# Mutating a nanobody against a Pop8-like protein

The target was the ribonucleases P/MRP subunit Pop8-like domain-containing protein from Agaricomycetes.

Target sequence: MPRKLSSSYRYIRFAVSPPSTDALLLRKLIQDALGQSFGLTSSHTYLDILSLSEDGTTLVIRIGSNDAPKLLAAVTASTASPRLSFVKDSTFLPALLCAEPLS

Starting nanobody, numbered sequentially along the chain: QVQLVESGGGLVQPGGSLRLSCAASGRTFSLFRFGLSAWFRQAPGQGLEAVATILGRNGYTYYADSVKGRFTISRDNSKNTLYLQMNSLRAEDTAVYYCAAVRFGRDDEKYWGQGTLVTVSS

Predicted starting complex, target first:
């Protein structure tokens, strides 16, 4: 039987301080954090930068669901600048629009 | 003051098509380019369902399973307009459709339209 496809991605929002609009810098910063925390092989973990706000304060990435806990741990442990602070994650991209259901 | 205004709703037969538009007015000509834009719907007696989203400069998209292959979200940044092309409509697509957008930043700017009714009936 072919393997059933399911969502394998998680979307993560970070606050960025000080602000940065340099996507290559932020990608390298995450990759370096992964390598420092979990070894060089982890620095090659696939990730996509989906959005970086105009004022440089908000970053949204997509990563494989199996890699997300490792990435969050590495970023949290990192002392690098800019600092990436976790705001929210979901397997469901629209959830990043709202903290609460519409009422 | 930014306003989102949906249009294009109406009555359509099963199997038909409609195209919804959401125009943004005010100082938001880049609203749909950088942030997260979405169409939501709410059928009578049901909760709000995210239908489709488009994110960022590259236009990454997400679709609810119930509409995959039938609906397409798109945008025209020169017209500051978000679209939902709805093909192969079914009775269960009957709902009020809402346009929404978030401009991410230090303080997010969140916008919602008033909704447009789509009725799919014989």
């Amino acid at each position: 039987m072919p393997r059933k496809l399911s969502s394998s991605y998680r979307y993560i929002r970070f606050a960025v301080s000080p602000p940065s609009t340099d996507a290559l810098l932020l990608r390298k910063l995450i990759q370096d954090a992964l390598g420092q925390s979990f070894g060089l092989t982890s620095s090659h973990t696939y990730l996509d930068i989906l959005s970086l706000s105009e004022d440089g304060t908000t970053l949204v990435i997509r990563i494989g669901s199996n890699d997300a806990p490792k990435l969050l741990a590495a970023v949290t442990a990192s002392t690098a600048s800019p600092r990436l602070s976790f705001v929210k994650d979901s397997t469901f991209l629209p959830a990043l629009l709202c903290a609460e259901p519409l009422s | 003051q930014v306003q989102l205004v949906e249009s294009g709703g109406g009555l359509v037969q099963p199997g038909g098509s409609l195209r919804l538009s959401c125009a943004a007015s005010g100082r938001t000509f880049s609203l749909f380019r950088f942030g997260l834009s979405a169409w939501f719907r709410q059928a009578p007696g049901q909760g709000l369902e995210a239908v489709a989203t488009i994110l960022g400069r590259n236009g990454y998209t997400y679709y609810a399973d119930s509409v995959k292959g039938r609906f397409t979200i798109s945008r025209d940044n020169s017209k500051n307009t978000l679209y939902l092309q709805m093909n192969s409509l079914r009775a269960e697509d009957t709902a009020v459709y809402y346009c929404a957008a978030v401009r991410f930043g230090r303080d997010d700017e969140k916008y919602w339209g008033q909704g447009t009714l789509v009725t799919v009936s014989s």

All structures and binding effects described here were computed, not measured.

## Variant 1: G56F, F104M, G105H

The predicted verdict on G56F, F104M and G105H was greatly reduced binding. In the parent sequence, binder G56 grazed target L50, F104 lay against target R13, T58 and V60, and the G105 backbone hydrogen-bonded to target T58. The variant could not be placed reliably on the target, and no single mutation could be blamed.

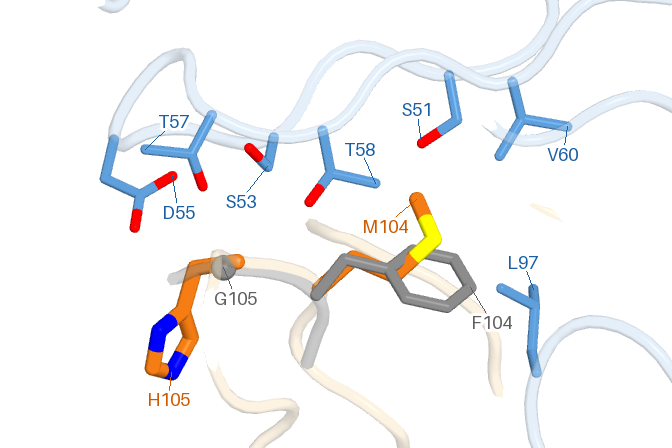
F104M and G105H near target T58 and V60, with old side chains gray, new ones orange and target residues blue. Dashes in these pictures mark polar contacts in a single prediction; the text goes by what most predictions agree on, which may be fewer bonds.

## Variant 2: L36E, S37T, L55F

Per the model, binding moved upward after L36E, S37T and L55F. In CDR1, L36 had touched target L93, L96 and L97; glutamate kept L97 and hydrogen-bonded to target S51. In CDR2, the larger F55 kept target L93 and exchanged L50 and S51 for V60 and L97, plausibly filling the hydrophobic space between strand and helix better. Binder position 37 made no lasting contact in either form.

Among other adjustments, binder Y60 gained a hydrogen bond to target Y11, while binder F34 lost its backbone bond to target S51. All three mutations entered the parent sequence.

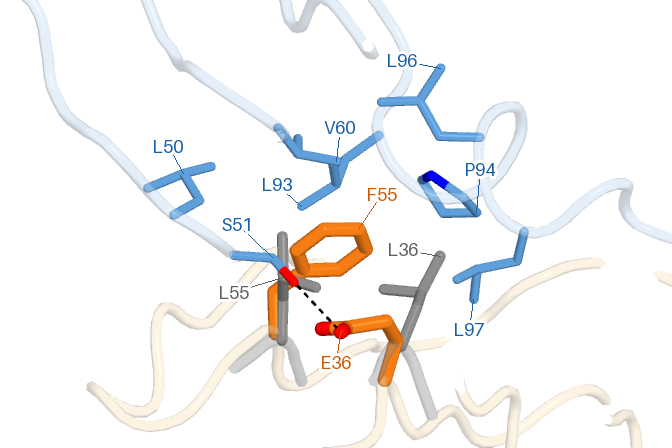
L55F and L36E near target S51, V60, L93 and L97.

## Variant 3: R106Y

Had the binder taken on R106Y, the expected result would have been little change in binding. This CDR3 residue hydrogen-bonded to target D55 and T57 through its backbone, as did the tyrosine, which probably explained the tolerance. The mutation was not kept.

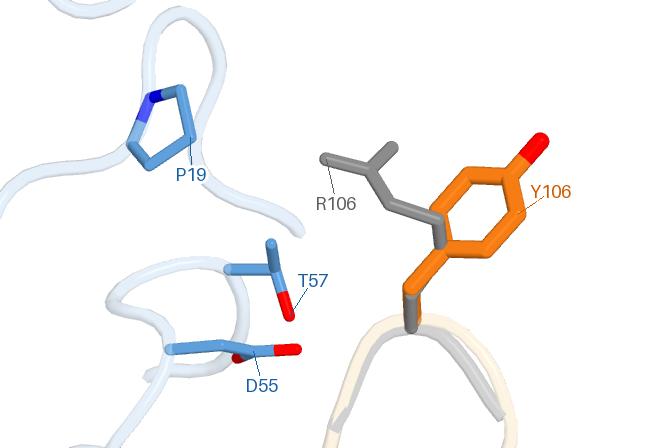
R106Y near target D55 and T57.

## Variant 4: G105Y

In a word, the prediction for G105Y was worse, and by a wide margin. The CDR3 glycine had brushed target R13, S53, D55, T57 and T58, and the variant yielded no dependable complex. An aromatic ring probably had no room against this target loop.

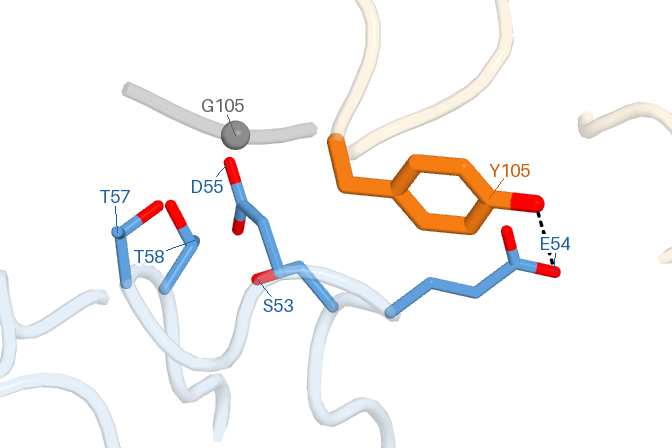
G105Y near target S53, D55, T57 and T58.

## Variant 5: F55L, N58E, R106A

The computed verdict on F55L, N58E and R106A was much weaker binding. Binder L55 fell back from target V60 and L97 to L50 and S51, and binder E36 lost its hydrogen bond to S51. Binder position 58 gave up a faint contact with target I49, whereas A106 preserved the backbone bonds.

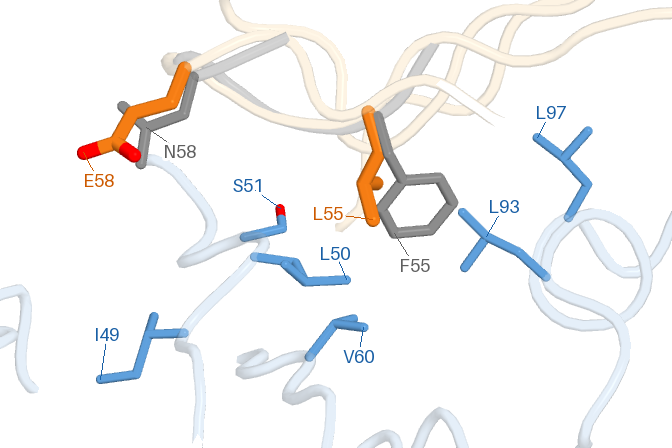
F55L and N58E near target I49, L50, V60 and L97.

## Variant 6: E36D, F55L, Y60N

Modelled binding moved sharply downward after E36D, F55L and Y60N. Three interface side chains shrank together, including binder Y60, which had hydrogen-bonded to target Y11 and R62 and rested on L50 and L93. No trustworthy structure emerged to show which loss mattered most.

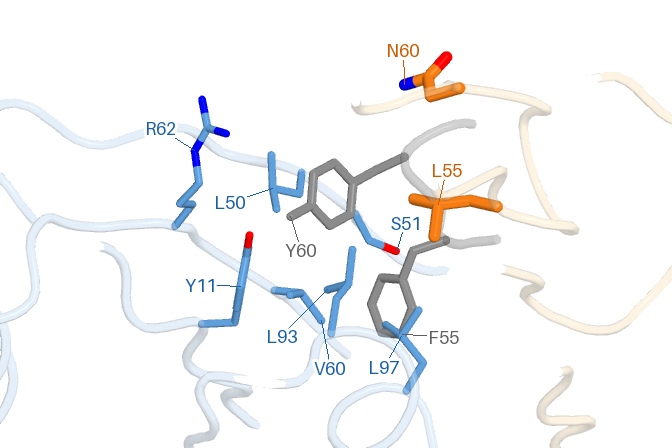
F55L and Y60N near target Y11, V60, R62 and L93.

## Variant 7: F55L

Adopting F55L alone would have brought a predicted loss of binding. Leucine touched target L50 and L93 but missed V60 and L97, supporting the inference that the ring's reach mattered. The loss was smaller than in variants 5 and 6, so their other mutations probably added harm. The parent sequence kept F55.

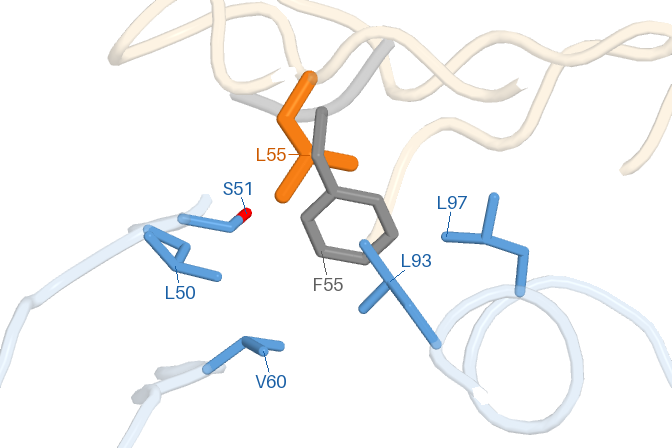
F55L near target L50, V60, L93 and L97.

## Variant 8: S30G, F34Y, T37S

Summed up briefly, S30G, F34Y and T37S were predicted to be far worse. In CDR1, F34 had leaned on target E54, S30 had skimmed it, and T37 had no regular partner. With no reliable placement for the variant, the contacts left the loss unexplained.

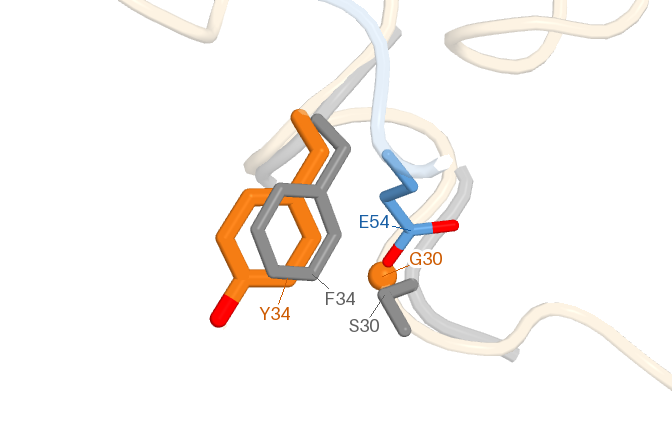
F34Y and S30G near target E54, with the variant overlaid on the parent's pose.

## Variant 9: G105N

The model's verdict on G105N was reduced binding. Like glycine, asparagine made only glancing contact with target R13, D55, T57 and T58. It cost less than tyrosine had, consistent with limited space, although a backbone conformation favoring glycine could also have contributed.

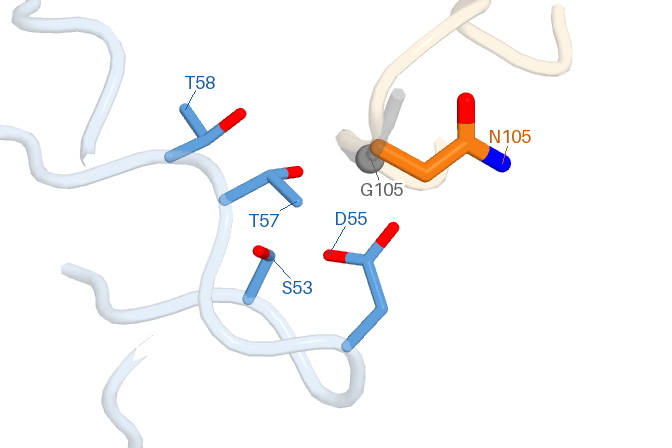
G105N near target D55, T57 and T58.

## Variant 10: Y62F

Relative to the parent sequence, computed binding rose after Y62F. The CDR2 ring nestled against target Y11, F92, L93 and P94 with or without its hydroxyl, suggesting that this largely nonpolar patch preferred a group that was easier to strip of water. Binder T53 also regained contact with target P94, and binder G105 its backbone bond to target T58. Y62F joined the parent sequence.

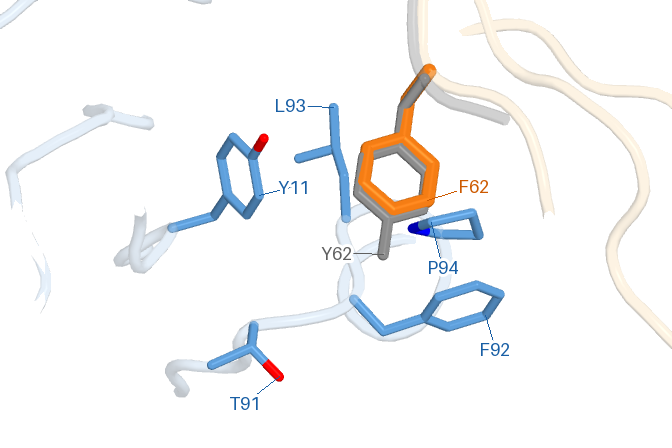
Y62F near target Y11, F92, L93 and P94.

## Variant 11: R33L, G56R, E109R

Had the binder acquired R33L, G56R and E109R, predicted binding would have fallen. Binder R56 hydrogen-bonded to the backbone of target L52, while binder positions 33 and 109 had no stable contacts before or after. However, binder T53 lost target L93 and P94, and binder F55 lost target V60. These losses apparently outweighed the new bond and the replacement contacts.

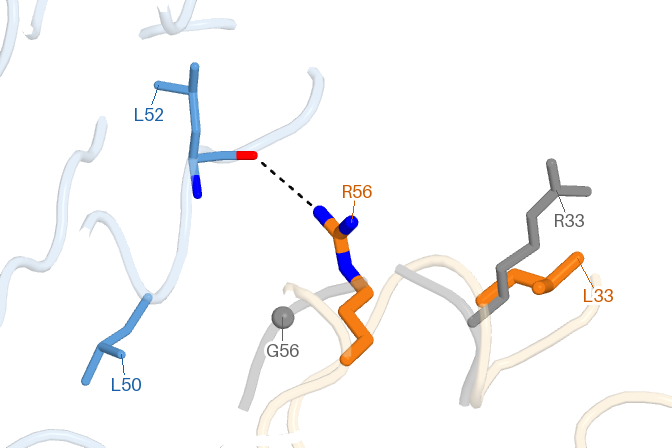
G56R and R33L, with target L50 and L52.

## Variant 12: G105Y

The word for G105Y, now in the parent sequence containing F62, was again worse, with a large predicted loss. Glycine had bonded through its backbone to target T58, and tyrosine once more left no credible complex, as expected of a crowded site.

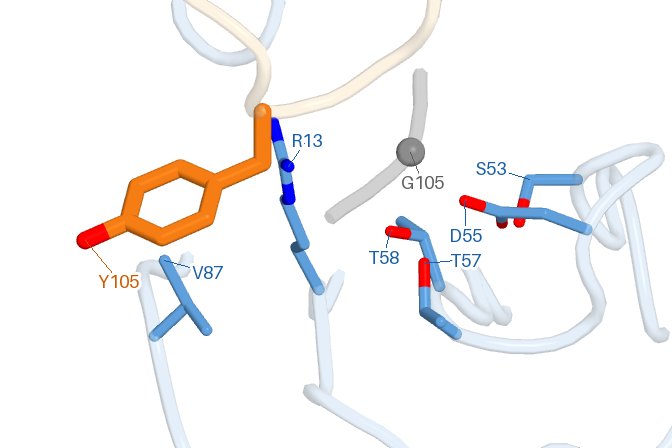
G105Y near target R13, D55 and T58, with the variant overlaid on the parent's pose.

## Variant 13: R33L

The predicted verdict on R33L alone was essentially unchanged binding. Neither side chain engaged the target consistently, making this CDR1 mutation an unlikely cause of the loss in variant 11. It was not carried forward.

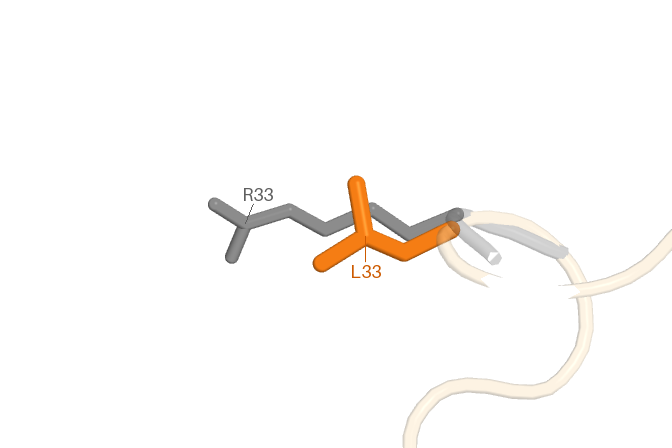
R33L, with no target residue near enough to draw.

## Variant 14: G56R

Per the model, binding dropped steeply after G56R alone. Glycine had grazed target L50, and arginine found no lasting partner. Binder F55 slipped off target V60 and L97, and binder T53 left target P94, suggesting that the added bulk disturbed CDR2. The milder loss in variant 11 may have reflected the hydrogen bond that arginine formed there.

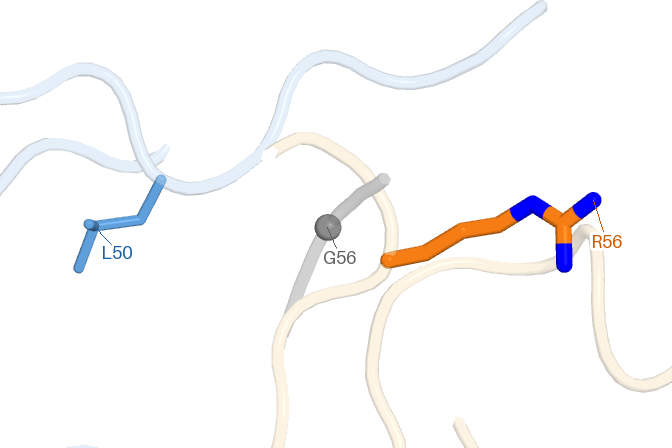
G56R near target L50.

## Variant 15: Y60I

Taking on Y60I would have caused a large loss of predicted binding. Isoleucine retained only target L50, giving up L93 and the hydrogen bonds to Y11 and R62, and the binder shifted on the target. Tyrosine probably suited this mixed surface by offering both a broad ring and a polar group.

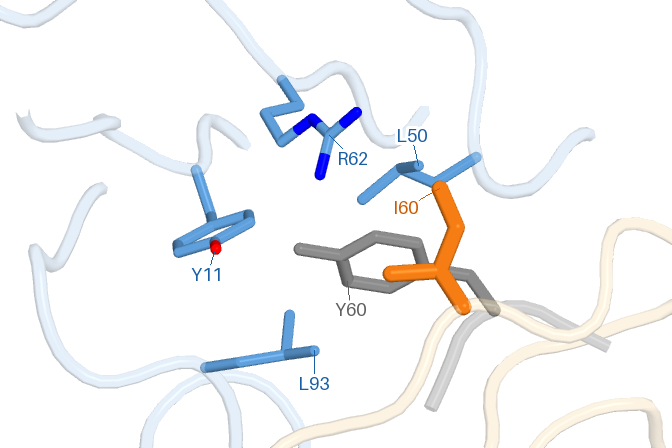
Y60I near target Y11, L50, R62 and L93.

## Variant 16: S30R

In a word, the prediction for S30R was neutral. Neither serine nor arginine held a contact with the target from this CDR1 position, and the parent sequence stood.

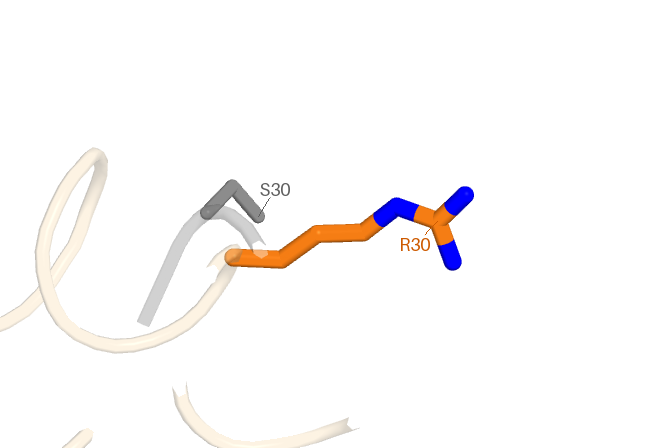
S30R, with no target residue near enough to draw.

## The resulting design

The best design carried L36E, S37T, L55F and Y62F. It was predicted to bind far better than the starting nanobody, with moderate confidence in the modelled interface.

Final sequence: QVQLVESGGGLVQPGGSLRLSCAASGRTFSLFRFGETAWFRQAPGQGLEAVATIFGRNGYTFYADSVKGRFTISRDNSKNTLYLQMNSLRAEDTAVYYCAAVRFGRDDEKYWGQGTLVTVSS

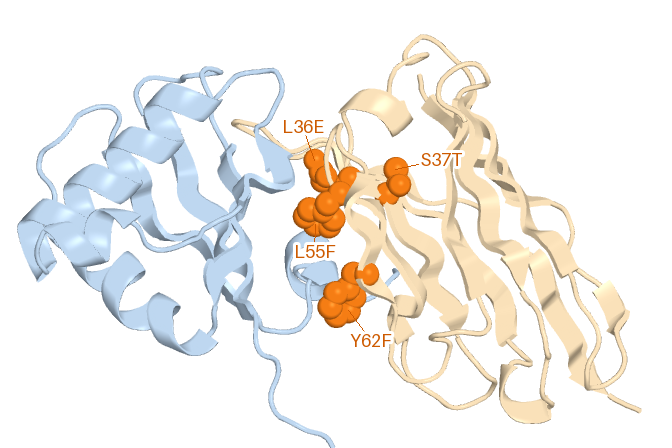
The final complex, with the target pale blue, the binder pale orange and mutated side chains as orange spheres.

## What the target wanted from a binder

The predictions favored an aromatic CDR2: phenylalanine at 55 to span target V60, L93 and L97, tyrosine at 60 to bond with target Y11 and R62, and phenylalanine at 62 against target Y11, F92, L93 and P94. Binder E36 supplied a hydrogen bond to target S51, although its benefit was never isolated.

In CDR3, they favored glycine at 105, whereas 106 bonded through its backbone and accepted tyrosine. Other contacts went untested individually: binder V102 and F104 covered target L97, binder D108 formed a salt bridge with target R13, and framework residues L48, Y98 and W112 met target L102.

Single mutations at binder positions 30 and 33 made little predicted difference. The changes to avoid, according to the models, were adding bulk at G56 or G105 and replacing the rings at 55 or 60 with smaller aliphatic side chains.